# Designing a minibinder against a cyanobacterial PPM-type phosphatase domain-containing protein

The target is a PPM-type phosphatase domain-containing protein from unclassified Cyanobacteriota, possibly just one domain of it.

Target sequence: MTLAFIYDLDGDRVRQTEASFAQSVDSAVILETINEMLNGNLTEGIEQALTKIQQRDADRYSFALGDLEGVIERNESDRIYIGIWEEDLH

Starting minibinder: QNLLSKRFNEYEDKLAEDEGEPYVFYALTFDKDISLDTFLSIFRENLSKLMRILGIDDEKKLEKALEEAKKIYEEAKKKGEEEIPVPHMIPIPR

Predicted structure:
């Protein structure tokens, strides 16, 4: 998944990408998906945040990475939600 | 930021209402001015990557998802919506 692909022409953009995983999904799958959503720029902070959220030691983690912003959180359906969007979109 | 998560949950609930098996819910939101060719190319690339991560090798599922995505694009263009959210539910075999 390449958010960098969203850049070429006026209006030819992916503005945000989102995913939601059941708690039974392997953490490695979730991390690999986040890494692709971040164009290979997964950080240790994000990995640690996912662990804390899965362990219910945290509910949410917001981050910024370059021109992107994002959040990882356990949502109301008890699933792991990831949202990533362009800075200043919201 | 909680508003995005709540919007996604409501959307997910509407699409997965009957689903009793494990799944991954995935959505790309495109700019309203995206061309059809670019839209389909980006959606295919991203979905195929996610399917590989999930261990799913099913060309029929990919092509069906592309047909559904095209319908969403056409409806959004007809209604003149500002954004084109394209959700997809991926059931995970047990």
């Amino acid at each position: 998944m390449t958010l960098a692909f969203i850049y070429d022409l006026d209006g030819d953009r992916v503005r945000q990408t989102e995913a939601s995983f059941a708690q039974s999904v392997d953490s490695a799958v979730i991390l690999e998906t986040i890494n692709e959503m971040l164009n290979g720029n997964l950080t240790e902070g994000i990995e640690q945040a996912l662990t804390k959220i899965q362990q219910r030691d945290a509910d949410r983690y917001s981050f910024a990475l370059g021109d992107l912003e994002g959040v990882i959180e356990r949502n109301e359906s008890d699933r792991i939600y990831i949202g990533i969007w362009e800075e200043d979109l919201h | 930021q909680n508003l995005l998560s709540k919007r996604f949950n409501e959307y997910e609930d509407k699409l997965a209402e009957d689903e009793g098996e494990p799944y991954v819910f995935y959505a790309l939101t495109f700019d309203k001015d995206i061309s059809l060719d670019t839209f389909l190319s980006i959606f295919r690339e991203n979905l195929s990557k996610l399917m590989r991560i999930l261990g799913i090798d099913d060309e029929k599922k990919l092509e069906k998802a592309l047909e559904e995505a095209k319908k969403i694009y056409e409806e959004a263009k007809k209604k003149g919506e500002e954004e084109i959210p394209v959700p997809h539910m991926i059931p995970i075999p047990r």

All structures here are modeled, and every effect on binding is an estimate that no experiment has tested.

## The binder's first strand and its neighbors

The first design makes D33S, in a binder loop where the aspartate only grazes target G11 and D12. Predicted binding after this replacement is reduced. Serine grazes the same pair, but binder D31 trades its backbone pairing with target R13 for a hydrogen bond to the target G11 backbone, and binder S5 leaves target Y81. The cost may therefore be indirect. The starting sequence remains the current lead.

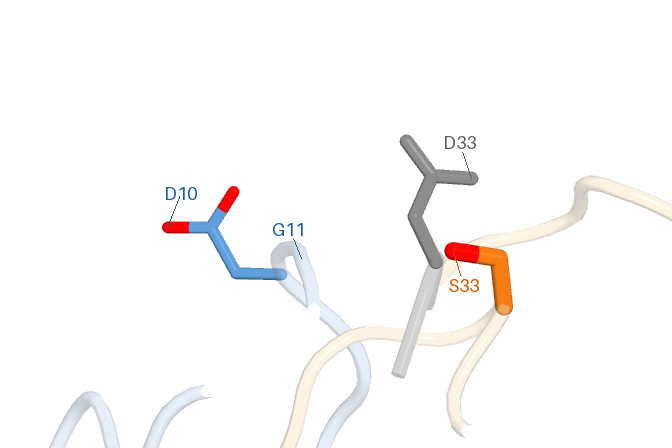
D33S near target D10 and G11, with the old side chain in gray, the new one in orange and target residues in blue. In every panel, a dashed line is a polar contact in that particular model; only those that persist from model to model count as bonds in the text.

Next comes L4S/G20S/Y26F/T38E. Binder L4 brushes target Q16 and E18, G20 has no steady contact, Y26 skims target residues 17 to 19, and T38 rests on target D12. Here, modeled binding gets better, and all four replacements carry forward into the current lead.

In a shifted pose, S4 hydrogen-bonds to target Q16, F26 packs against target A19, and E38 forms a salt bridge with target R13, while binder S20 stays out of contact. Binder D31 also gains a salt bridge to target R15. Pairing acids with these arginines plausibly helps, though no single replacement can be credited.

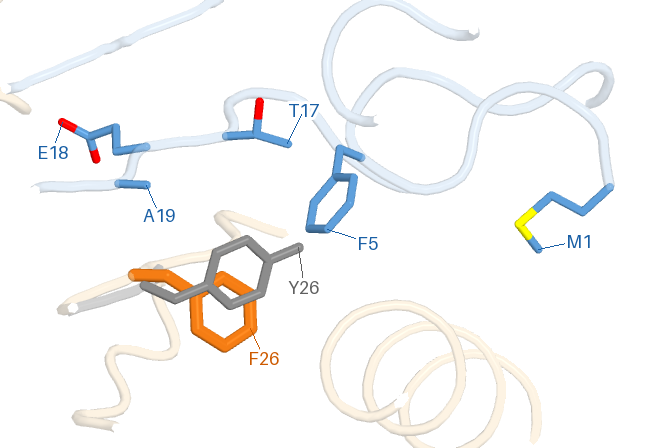
Y26F with target M1, F5, T17, E18 and A19.

S4L/Y23F/E38T/E45D restores two starting residues and changes two others. In the lead, S4 bonds to target Q16, Y23 to the target A22 backbone and R79, and E38 to target R13, while E45 just reaches target M1. This variant is predicted to be a worse binder than the current lead. F23 keeps the tyrosine's contacts and D45 remains marginal, but L4 cannot make the hydrogen bond and T38 returns to target D12. The two lost polar interactions are the likeliest explanation.

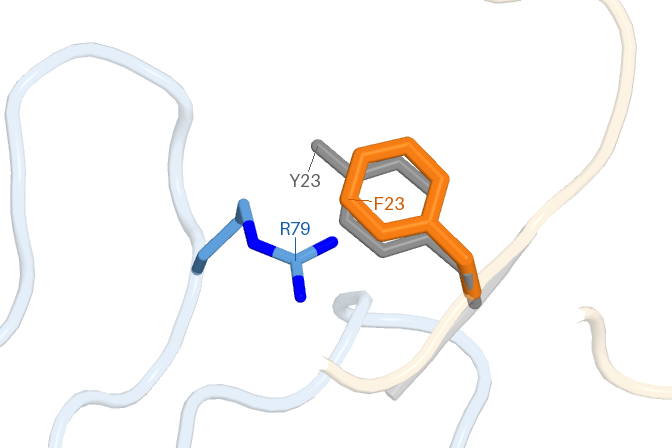
Y23F beside target R79.

In L28G/D31N/E45M/E82K, binder L28 starts out against target T17, D31 engages target R13 and R15, and E45 and E82 lightly touch target M1 and R15, respectively. Predicted binding is sharply reduced, and the model cannot place the binder reliably. Glycine strips a side chain from the pairing strand, and two acids near target R15 disappear, so there are several possible causes.

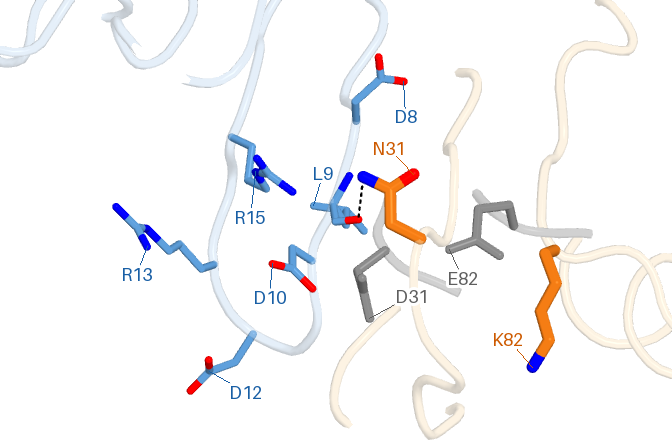
D31N and E82K with target residues including D12, R13 and R15.

E82R alone changes the binder loop glutamate that grazes target R15. Computed binding gets much worse. R82 finds no steady partner, the pose shifts, and the binder's second helix loses its contacts with target V14, T33 and E36, although binder L50 picks up target F5. Repulsion from target R15 is a reasonable inference, and it would fit the preceding lysine variant too.

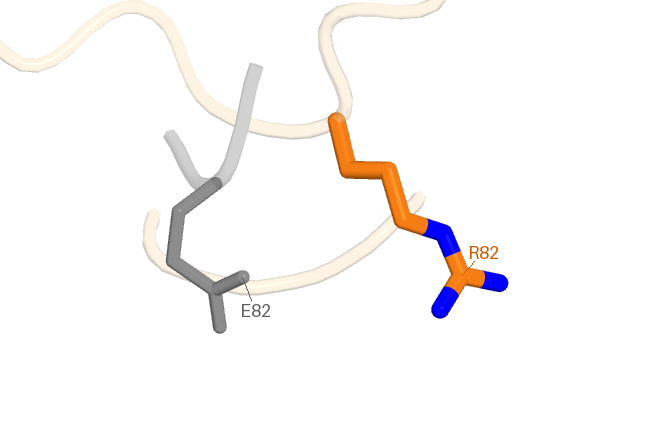
E82R, with the old binder overlaid on the new pose and no target residue near enough to draw.

## The two helices and the strand pairing

E12A replaces a glutamate on the binder's first helix that hydrogen-bonds to target S20 and forms a salt bridge with target R79. The variant is expected to bind less well than the current lead. Alanine hardly reaches either residue and can make neither interaction, which suggests that the carboxylate contributes directly.

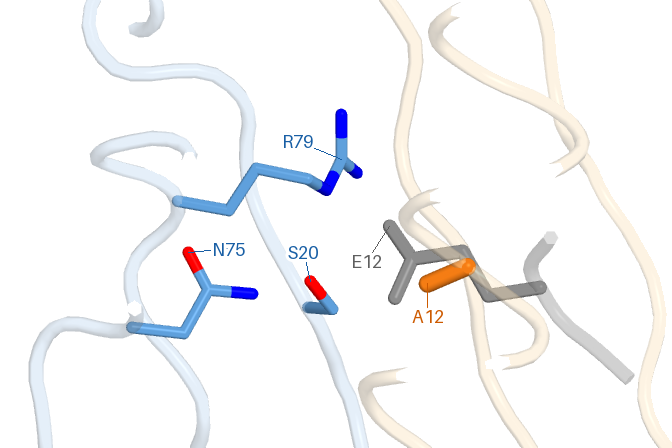
E12A with target S20, N75 and R79.

R7Q/V24T/L28H/E38D changes R7, which brushes target Q16, V24 and L28, which lie against target F21 and T17, and E38, the partner of target R13. Modeled binding drops steeply, leaving no trustworthy pose. Making two hydrophobic strand positions polar could be responsible, as could shortening the acid at 38.

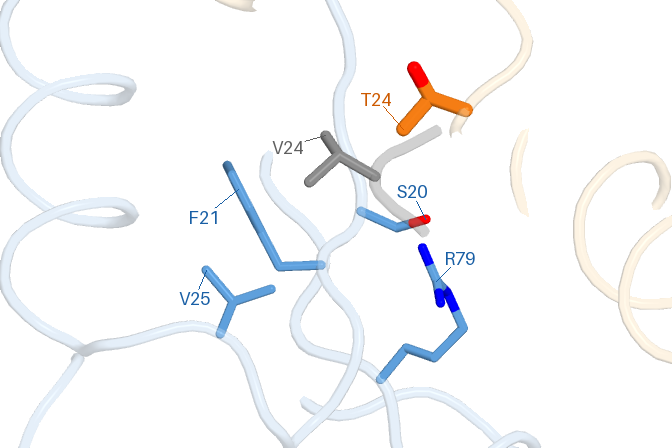
V24T, overlaid on the earlier design's pose, with target S20, F21, V25 and R79.

S4E/F26L/L50I/I53E alters the binder's contacts with target Q16 (S4), A19 (F26), T33 (L50), and V29 and E32 (I53). With these replacements, predicted binding gets far worse, and no dependable complex emerges. One suspect is E53, which would put a negative charge beside target E32 and remove hydrophobic cover from target V29, but it is not tested alone.

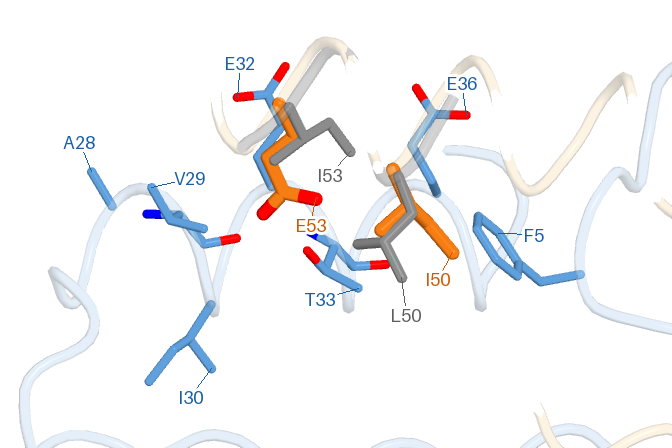
I53E and L50I, overlaid on the earlier design's pose, with target residues including V29, E32, T33 and E36.

L28V shortens the binder strand leucine that sits against target T17. The model rates this a much worse binder than the current lead. Valine still touches T17 and adds target V14, while binder I42 loses its own contact with V14. That small exchange hardly explains so large a drop. Leucine's length and shape may matter for packing the strand against its neighbors.

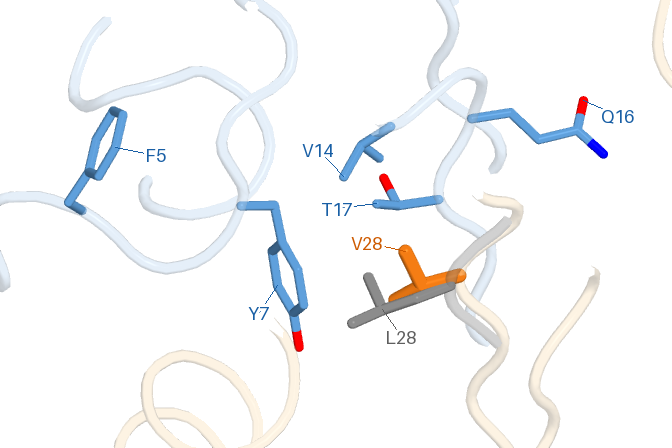
L28V with target F5, Y7, V14, Q16 and T17.

Q1H/E38V/I42K/N46H changes Q1, hydrogen-bonded to target R60, and three residues of the second helix: E38 at target R13, I42 on target R13 and V14, and N46 on target A4. Binding is predicted to weaken, and the binder docks differently. H1 now meets target R15 and D88, V38 target D12, K42 target L9 and D12, and H46 target Y7 and V14. Losing the salt bridge while placing a lysine near target R13 may disfavor the earlier arrangement.

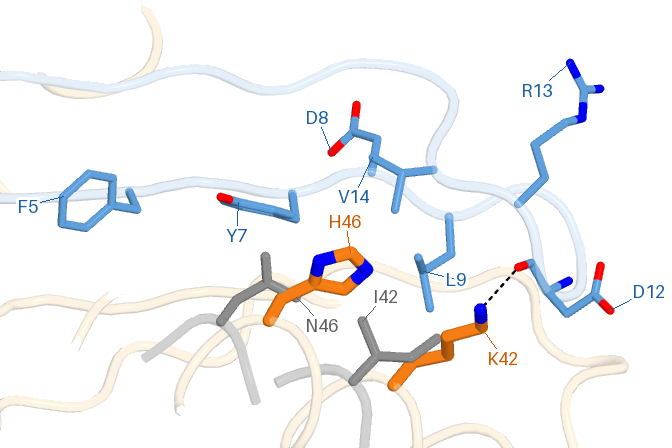
I42K and N46H with target residues including Y7, L9, D12, R13 and V14.

## Around target V14 and S20

In L28E/F30L/E38P/N46D, the outgoing residues contact target T17, V14, R13 and A4, in that order. Computed binding gets much worse, with a different pose. E28 pairs with the target Y7 backbone, L30 moves to target L9, D46 lies on target Y7, and P38 only skims target D12. A charge at a hydrophobic strand position and a proline in a helix could each upset the original fit.

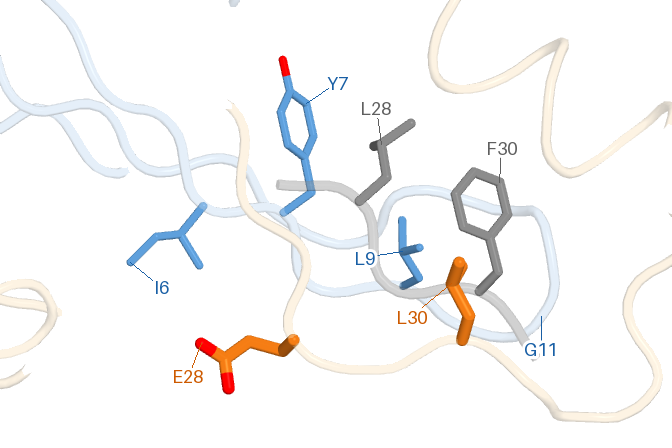
L28E and F30L, with the old binder overlaid on the new pose, near target I6, Y7, L9 and G11.

F30Y adds a hydroxyl to the binder ring that rests on target V14. This variant is predicted to bind far less well than the current lead. The pose shifts, Y30 leaves V14 and only grazes target L9, and binder T29 stops packing against target Q16. The site probably has no room, or no polar partner, for the hydroxyl.

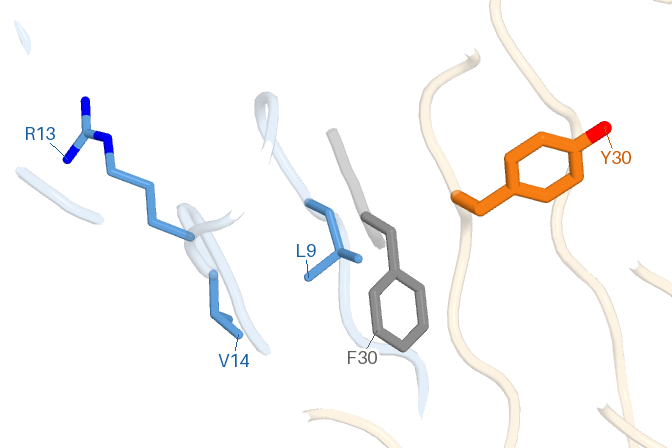
F30Y with target L9, R13 and V14.

Q1A/F8K/E12Q/F30L replaces Q1 (bonded to target R60), F8 (spread over target E18, A19, S20 and Y81), E12 (bonded to target S20 and R79) and F30 (on target V14). Predicted binding is reduced. K8 keeps target Y81 and gains a salt bridge to target E73 but gives up the rest, while A1 and Q12 make only faint contacts. L30 holds on to target V14. The new salt bridge apparently cannot offset the lost aromatic packing and E12 interactions.

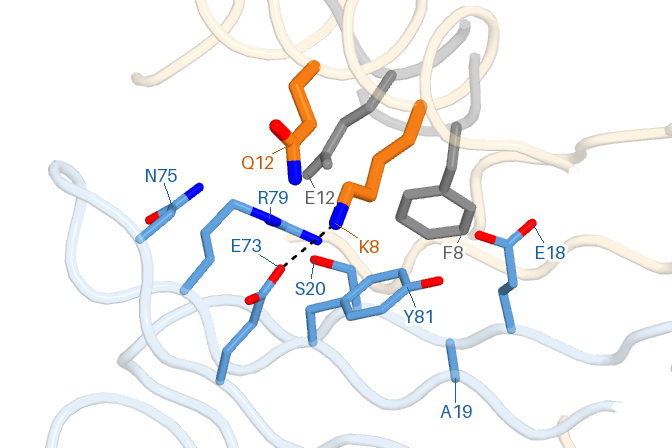
F8K and E12Q with target residues including E18, S20, E73, R79 and Y81.

I34E puts an acid in place of the binder loop isoleucine that leans on target R13. Modeled binding gets substantially worse, and the pose changes. E34 makes no salt bridge with the arginine and merely brushes target G11. Isoleucine may be supporting the nonpolar stem of R13, and a glutamate could also be repelled by target D10 and D12.

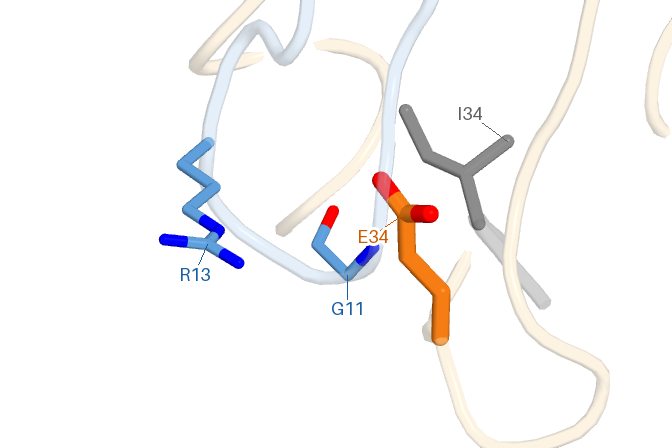
I34E with target G11 and R13.

F8H/E45A/N46Y/L50F changes F8 on its patch around target S20 and Y81, E45 at the fringe by target M1, N46 on target A4, and L50 on target T33. The prediction is for a much worse binder than the current lead. H8 retains only target E18, now with a hydrogen bond, and A45 and Y46 contribute little contact. F50 spreads across target F5, T33, E36 and M37, but in the shifted pose binder T29, D31 and I34 lose contacts with target Q16 and R13. Extra bulk on the helix may come at the expense of the strand pairing.

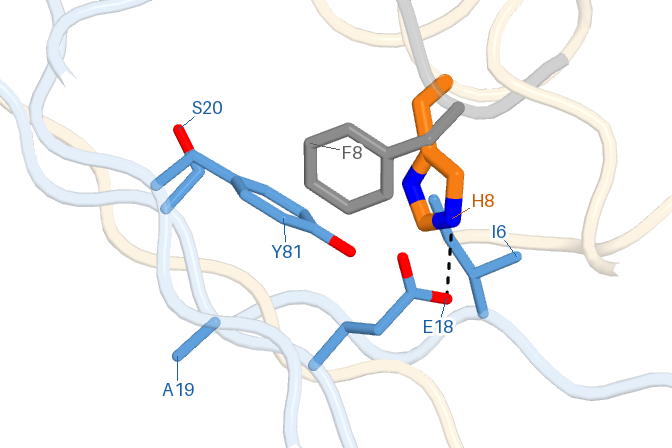
F8H with target I6, E18, A19, S20 and Y81.

F8Y/E12P/F25Y/F30W involves the same F8 patch, the E12 bonds to target S20 and R79, the F25 backbone pairing with target S20, and the F30 contact with target V14. Predicted binding falls heavily, and the model settles on no credible pose. Proline removes the acid and probably disrupts the first helix, while three enlarged rings may crowd their surroundings.

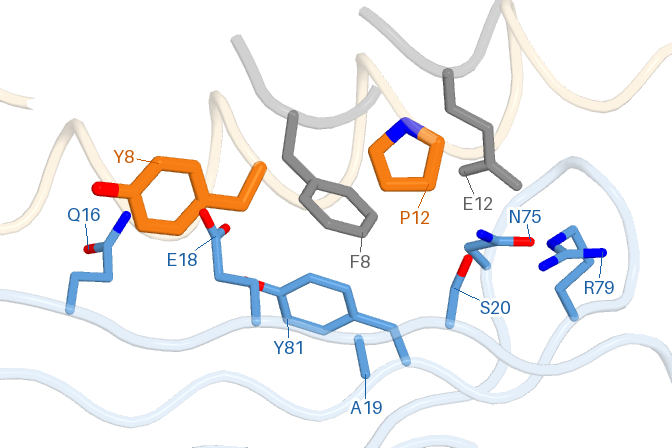
F8Y and E12P, overlaid on the earlier design's pose, with target residues including E18, S20, R79 and Y81.

D37N neutralizes an aspartate on the binder's second helix that has no steady target contact. Computed binding gets better, and this becomes the current lead. N37 has no steady contact either, so the contacts do not explain the gain. Removing a negative charge opposite an acidic target is one possibility.

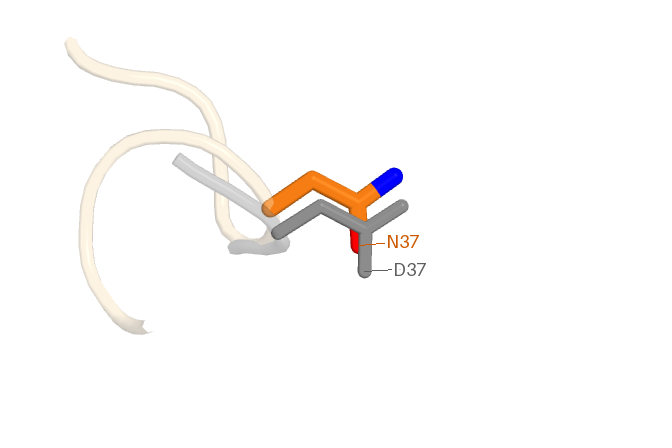
D37N, with no target residue near enough to draw.

## What this target wants

The best design overall carries L4S/G20S/Y26F/D37N/T38E. Its interface is confidently modeled, and it is predicted to bind better than the starting sequence.

Final sequence: QNLSSKRFNEYEDKLAEDESEPYVFFALTFDKDISLNEFLSIFRENLSKLMRILGIDDEKKLEKALEEAKKIYEEAKKKGEEEIPVPHMIPIPR

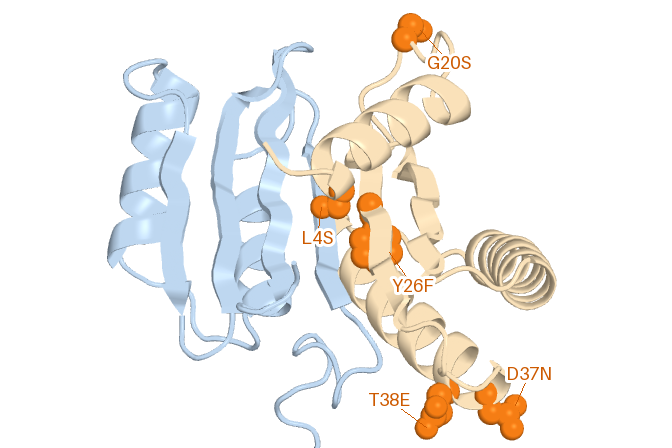
The final complex, with the target in pale blue, the binder in pale orange and side chains that differ from the start as orange spheres.

The predictions favor a binder strand that pairs with the target backbone from R13 to A22, using binder Y23, F25, A27, T29 and D31. Along it they favor leucine at 28 against target T17 and phenylalanine at 30 against target V14, where even valine and tyrosine, respectively, are costly. Isoleucine is preferred to an acid at 34.

They also favor acids facing the target's arginines: binder E12 at R79, E38 at R13, and D31 and E83 at R15, with E82 kept as well. Of these, only E12 and E82 are tested individually. Evidence from combined replacements supports a small polar residue at 4 for target Q16, phenylalanine at 8 over target S20 and Y81, and hydrophobic residues at 24, 42, 50 and 53 for target F21, V14, T33 and V29, respectively.

The models argue against positive charge near target R15, polar or reshaped side chains at the strand's hydrophobic positions, and probably prolines in the helices. New contacts appear to be worth little when they displace the strand pairing.